The target was a DUF192 domain-containing protein from Streptomyces.

Target sequence: MRTWRDGDGTLTVDTDSGAGPEGQAVPLRIAASYRARTKGLLGRDGIEGAMMLTPCGSVHTFRMRFPIDVAYLDRKFTVLAVTTMKPGRLGLPRLRARHVVEAEAGAMERWGVRPGVRLELKAASATAPETS

Starting nanobody, numbered sequentially along the chain: EVQLVESGGGLVQPGGSLRLSCAASGYTFSLDVMGWYRQAPGKGREFVAAILLDGEASYADSVKGRFTISRDNSKNTVYLQMNSLRAEDTAVYYCAAEDLRRAGNGYWGQGTQVTVSS

Folding the sequences together gives this model.
Amino acid sequence: MRTWRDGDGTLTVDTDSGAGPEGQAVPLRIAASYRARTKGLLGRDGIEGAMMLTPCGSVHTFRMRFPIDVAYLDRKFTVLAVTTMKPGRLGLPRLRARHVVEAEAGAMERWGVRPGVRLELKAASATAPETS
Amino acid sequence: EVQLVESGGGLVQPGGSLRLSCAASGYTFSLDVMGWYRQAPGKGREFVAAILLDGEASYADSVKGRFTISRDNSKNTVYLQMNSLRAEDTAVYYCAAEDLRRAGNGYWGQGTQVTVSS
């Protein structure tokens, strides 16, 4: 069982679209604690890269300052749905979702994130017990 | 386990009014956001309105000025007052709610039919 912790990481899109052999690596912020998941992107005027909320099956955008793209992921990080949400919306709950990835509106299309695509989500060495 | 139960649907003439209710049970904490979606025959589910614990509300453009969402936090109940109903408002109306305290879970009701017909 994998336990996520707040921190940074990378998101890579694993597509078979015939575009180059490697997917684009996107900077990722991981919101795993209750406080981080509740805060999300509040208080920001935008986002570079992506934020993952985990565990998460539903989101809302009240008090957000900008629209976002939302990708819902199952336990294997396969995309179940992608939607663009204006501020002040309650998202459509997805019972199979275990993770949600948020990004600026339009980013999911640019990255090739669509239903059926599998994402690779890697935490940076958050517990980096070695090296100094 | 949280259950959402809608009531108040029915048949109404164009220009008429209905009030929908949705009560949450099986949970002791207030839900962060409650709201309504609807699904007309042959269409996908469409956002209607949502409301935060503090009363801040948001509406789809198609219902602004005609529908009013409210909630009673002591009863974990959300209401949708629908005025000036039109034929295009005909749909099954679903209550939805979100609770971030329990791993960001979302919940649906079973739906209540609203039919606007002369």

Every structure and every effect on binding described here came from computation, not experiment.

The M34->A, A97->P, L100->M, R101->N variant was predicted to lose affinity. It gave no reliable binding pose. In the starting design, which remained the template, CDR3 residues L100 and R101 lay against the target's helical T38 and Y34, while M34 and A97 only grazed target L90. Proline could have distorted the base of CDR3, but no edit was isolated.

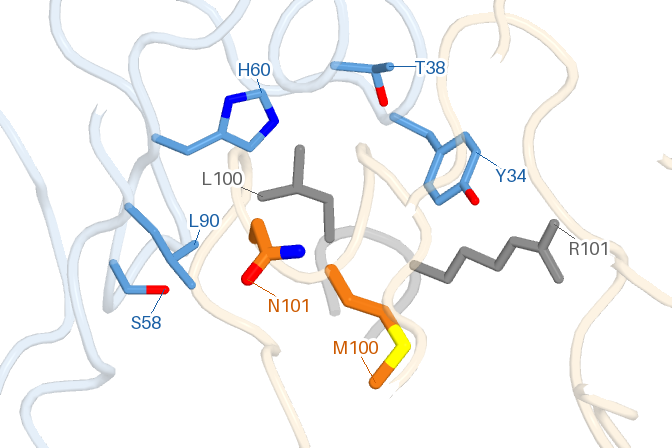
L100->M and R101->N near target Y34, T38 and H60, with old side chains gray, new ones orange and target residues blue. These views use one predicted model apiece and draw its polar contacts as dashes; the text goes by what most predictions agree on, which may be fewer bonds.

Predicted binding with A57->S held, and the template stayed. Either side chain at this CDR2 position only brushed target F62, so the added hydroxyl apparently had little to do.

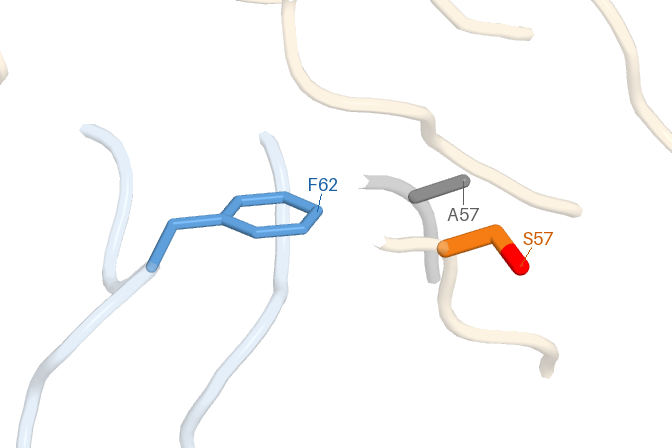
A57->S beside target F62.

With G35->S, Y59->Q, R101->F and A103->L, modelled binding suffered. No convincing pose emerged. In the template, G35 sat at the edge of target L90 and A103 rested on target P55; larger side chains may have crowded either spot, though losing arginine against target Y34 could also have mattered.

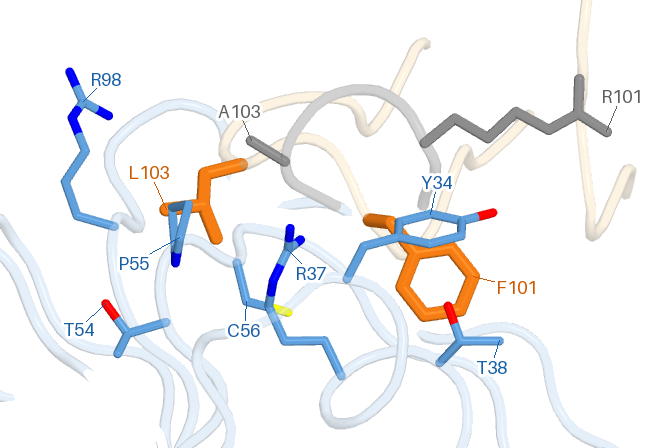
A103->L and R101->F, overlaid on the template's pose, near target Y34, R37 and P55.

A candidate carrying G35->M, D54->Y, Y59->K and R101->K was predicted to underperform the template. Its placement on the target was uncertain. Lysine preserved the charge at 101, but tyrosine could not reproduce the salt bridge from binder D54 to target R63, and methionine added considerable bulk at 35.

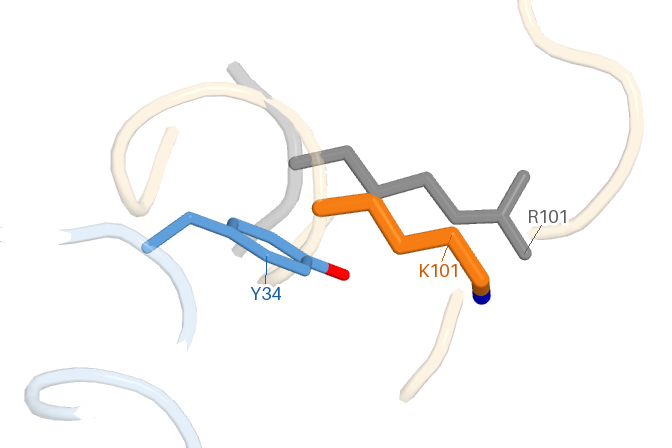
R101->K, overlaid on the template's pose, beside target Y34.

The Y59->Q variant kept its predicted affinity and was not adopted. Both residues at this CDR2 position hardly reached target R89, which suggested that this edit had not caused the earlier loss of which it was part.

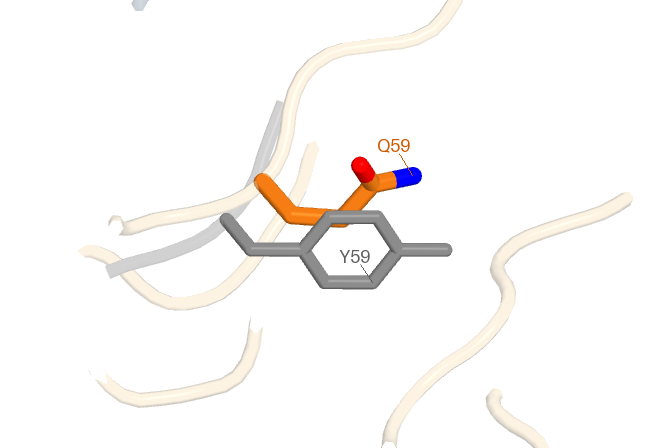
Y59->Q, with no target residue close enough to draw.

Computed binding with G35->Y, L52->D, S58->V and G104->D worsened. The candidate had no dependable pose. In the template, L52 and S58 of CDR2 packed on target F62, the serine also hydrogen-bonding to target G88 and R89, and G104 paired backbone to backbone with target G57 and S58. A carboxylate beside the phenyl ring and the missing hydroxyl were both plausible costs.

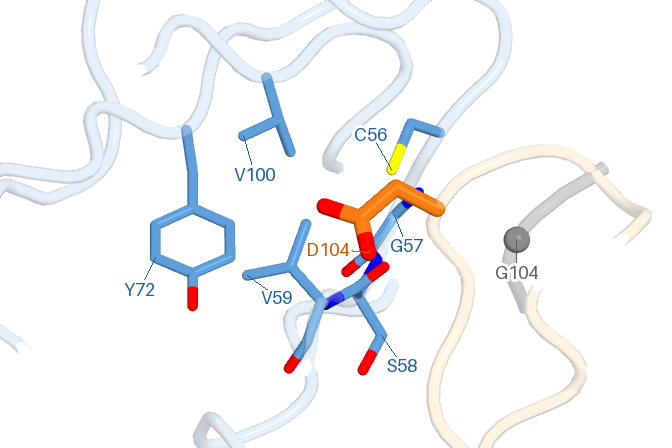
G104->D, overlaid on the template's pose, near target C56, G57 and S58.

For I51->L, A57->I, E98->F and R101->I, predicted binding suffered. The model could not place this binder with confidence. Positions 51 and 57 had been peripheral to target F62, so suspicion fell more on CDR3, where E98 had hydrogen-bonded to the backbone of target V59 and H60, and R101 had leaned on target Y34.

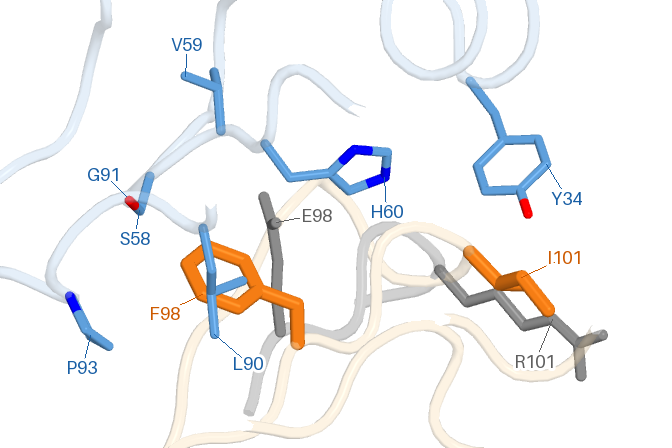
E98->F and R101->I near target Y34, V59, H60 and L90.

The binder carrying L52->E and S58->K was expected to bind less well than the template. No trustworthy pose was found. Both edits put charge against the ring of target F62, and the lysine would also have approached the like-charged target R89, a likely mismatch.

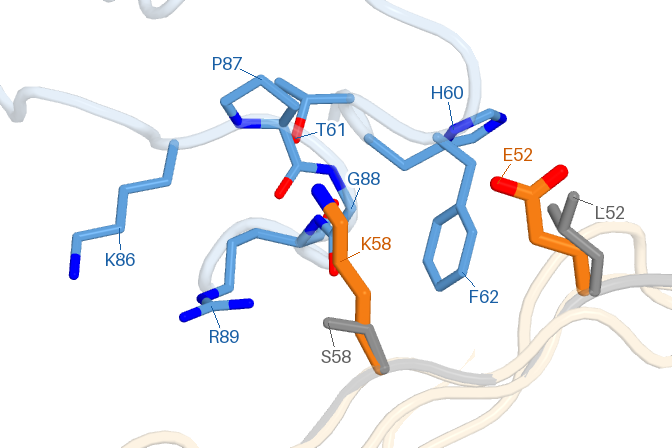
S58->K and L52->E, overlaid on the template's pose, near target F62, G88 and R89.

The E98->D variant gained predicted affinity and became the template. Glutamate had packed on target S58 and V59 and hydrogen-bonded to the backbone of V59 and H60. The shorter aspartate gave up those bonds and packed on target S58 and L90. The contacts did not readily explain the gain, but the bonds were evidently dispensable.

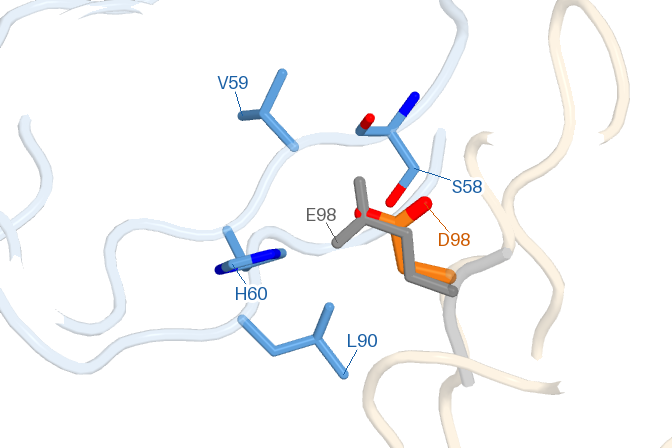
E98->D among target S58, V59, H60 and L90.

Modelled binding with A103->G held, leaving the template unchanged. Alanine by now only skimmed target P55, and glycine was just as loosely associated with target R37, P55 and C56. The methyl group seemed to contribute little.

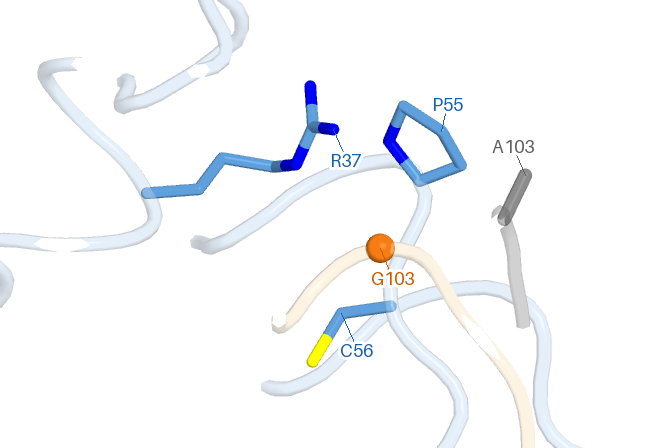
A103->G near target R37, P55 and C56.

With A96->I and G104->H, predicted binding improved, and both edits entered the template. At the base of CDR3, isoleucine packed on target L90 and P93, which alanine had scarcely reached. Histidine met target L95, whereas glycine had sat loosely by target C56 and G57. Fuller coverage of this nonpolar loop was a reasonable explanation, though the credit could not be divided.

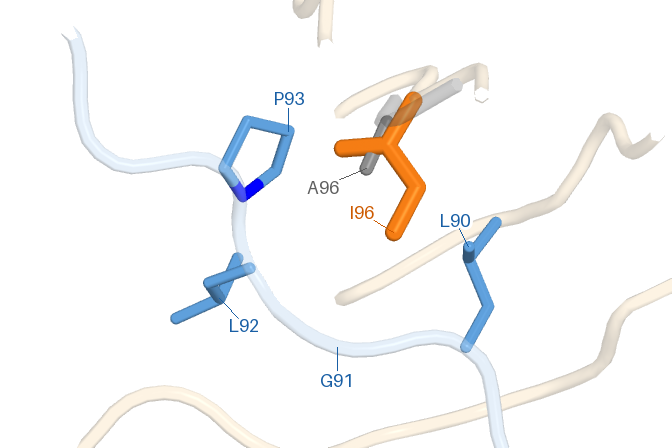
A96->I beside target L90, G91, L92 and P93.

A candidate carrying S58->N, D98->L, A103->G and N105->R outperformed the template in predicted binding and replaced it. Leucine at 98 packed on target S58, V59, H60 and L90, plausibly suiting that partly nonpolar surface better than a carboxylate. G103 traded packing on target P55 for a backbone hydrogen bond with C56. Binder H104 now hydrogen-bonded to target R37 and its backbone, and binder I96 reached target L92.

There were losses too. N58 still packed on target F62 and G88 but lacked the serine's hydrogen bonds, and R105 made no lasting contact where asparagine had bonded to the backbone of target G57 and S58. The gain belonged to the set as a whole.

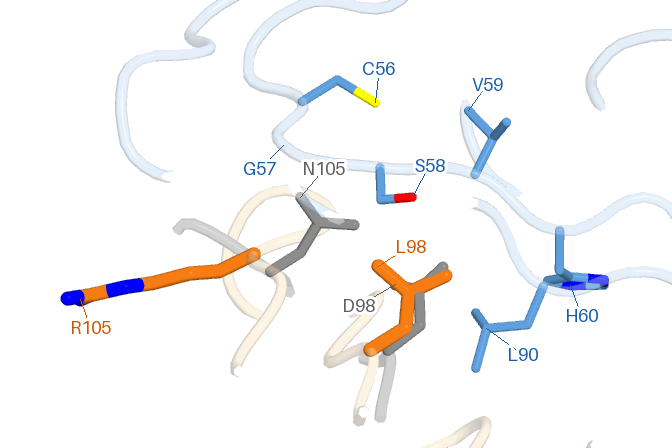
D98->L and N105->R near target G57, S58, V59, H60 and L90.

The L52->I, E56->S, N58->F, G106->D variant lost a great deal of predicted affinity. I52 and F58 still touched target F62, but F58 no longer reached target G88. Serine at 56 gave up packing on target F62 and R63 and reduced the salt bridge with R63 to a hydrogen bond. D106 found target S58 and P93, apparently too little compensation.

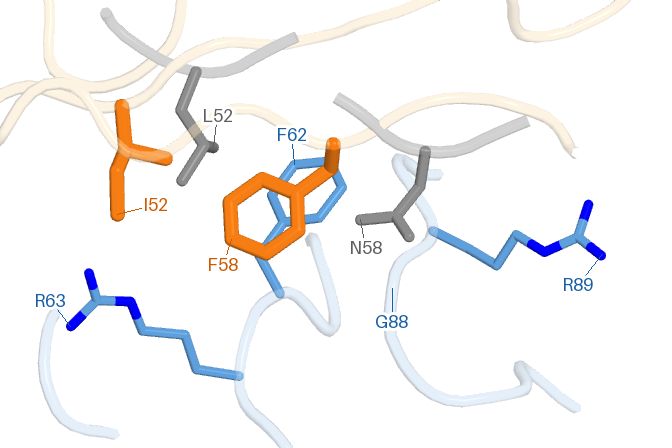
N58->F and L52->I near target F62, R63 and G88.

Computed binding with L52->Y and L98->G worsened sharply. No credible pose remained. Glycine removed the side chain that had spanned target S58, V59, H60 and L90, while tyrosine may have been too large for leucine's place against target F62. Either could have been responsible.

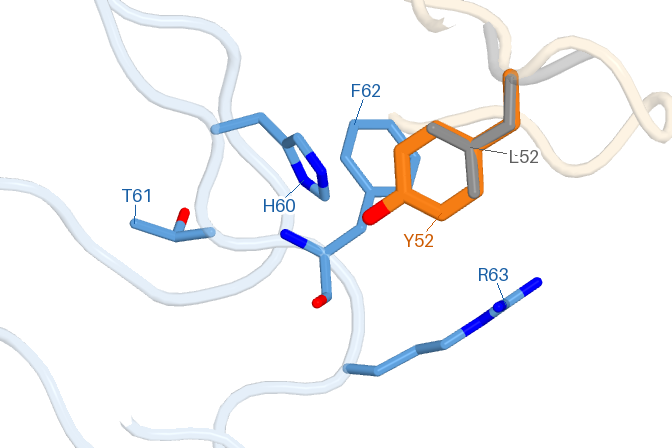
L52->Y, overlaid on the template's pose, near target H60, F62 and R63.

With N58->H and Y107->F, predicted binding suffered. Histidine packed on target F62 and G88 as asparagine had, and either ring at 107 only brushed target P93. Binder E56 slipped off target F62, but other contacts formed, so the loss had no clear structural explanation.

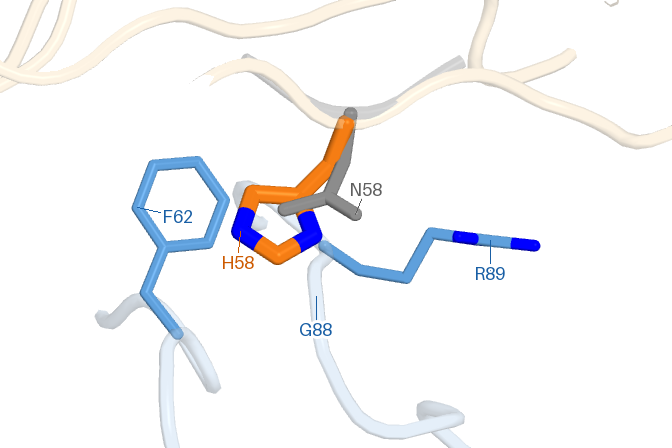
N58->H near target F62, G88 and R89.

The binder carrying M34->L, N58->Q, A97->I and H104->L fell far below the template in predicted binding. Positions 34 and 97 stayed marginal, and Q58 retained the packing on target F62 and G88. L104 kept the backbone pairing with target G57 and S58 but could not make histidine's hydrogen bonds to target R37. Binder L100 and R101 also lost their holds on target R37 and Y34, suggesting that CDR3 had loosened from the helix.

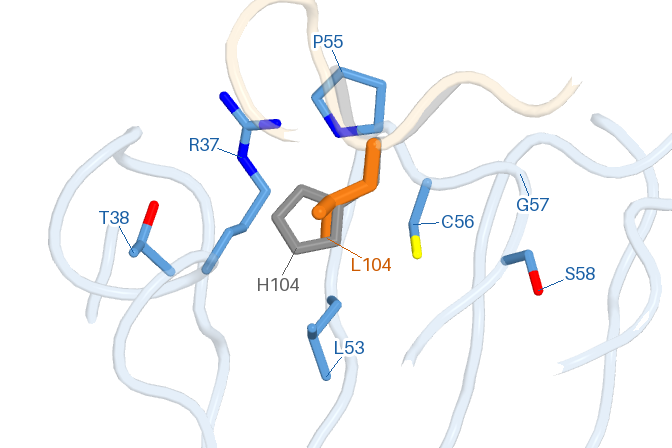
H104->L near target R37, C56, G57 and S58.

The E56->Y, H104->T variant showed a large loss of predicted affinity. Tyrosine preserved the packing on target F62 and R63 but not the salt bridge. Threonine still hydrogen-bonded to target R37, yet lost the packing on it and the bonds to the backbones of target R37 and S58. Partial imitation of the two residues seemed insufficient.

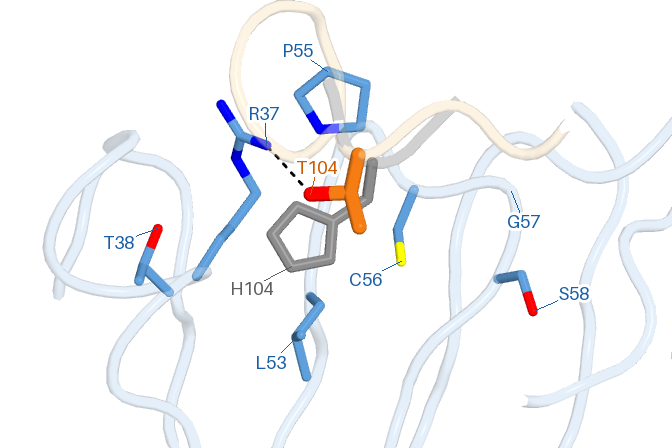
H104->T near target R37, C56, G57 and S58.

Modelled binding with G35->D and G103->M worsened greatly. Aspartate pressed a charge against target L90, which glycine had merely grazed, and binder Y37 and R45 lost contacts with the neighbouring target G91 and L92. Methionine packed on target P55 but forfeited glycine's backbone bond with target C56. Both sites may have needed the room that glycine left.

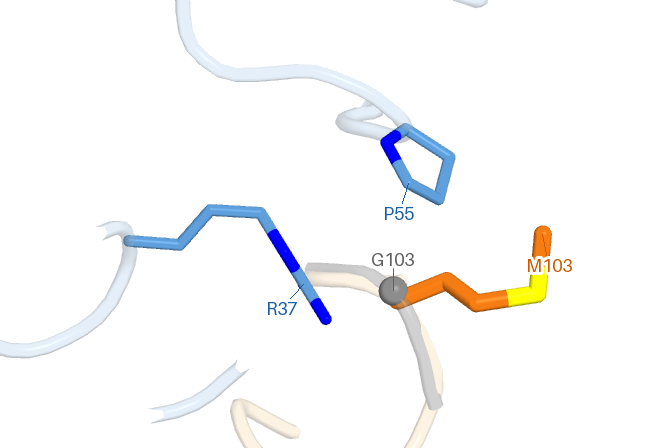
G103->M near target R37 and P55.

The best design carried S58->N, A96->I, E98->L (by way of aspartate), A103->G, G104->H and N105->R. It had a confidently modelled interface and was predicted to bind far better than the start.

Final sequence: EVQLVESGGGLVQPGGSLRLSCAASGYTFSLDVMGWYRQAPGKGREFVAAILLDGEANYADSVKGRFTISRDNSKNTVYLQMNSLRAEDTAVYYCIALDLRRGHRGYWGQGTQVTVSS

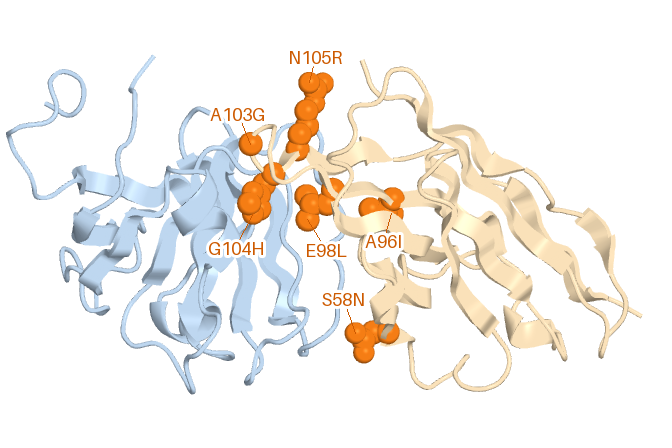
The final complex, with the target pale blue, the binder pale orange and side chains that differ from the start as orange spheres.

The predictions favored nonpolar coverage of the target's L90 to P93 loop, supplied by binder I96 and L98 together with framework Y37 and W108, which also hydrogen-bonded to its backbone. Around target F62 they favored leucine at binder position 52 and a small neutral residue, serine or asparagine, at 58, with acidic D54 and E56 facing target R63. In CDR3 they favored a small residue at 103 and histidine at 104, pairing with the target's C56 to S58 backbone while the histidine engaged target R37. Binder R101 stayed on target Y34, and binder positions 57 and 59 tolerated the single edits tried.

The changes to avoid were charge or bulk against target F62, any side chain at binder position 35, a large one at 103, glycine at 98, and loss of the acids at 54 and 56 or the histidine at 104. Each of these came with other edits, so they remained inferences from the predicted losses.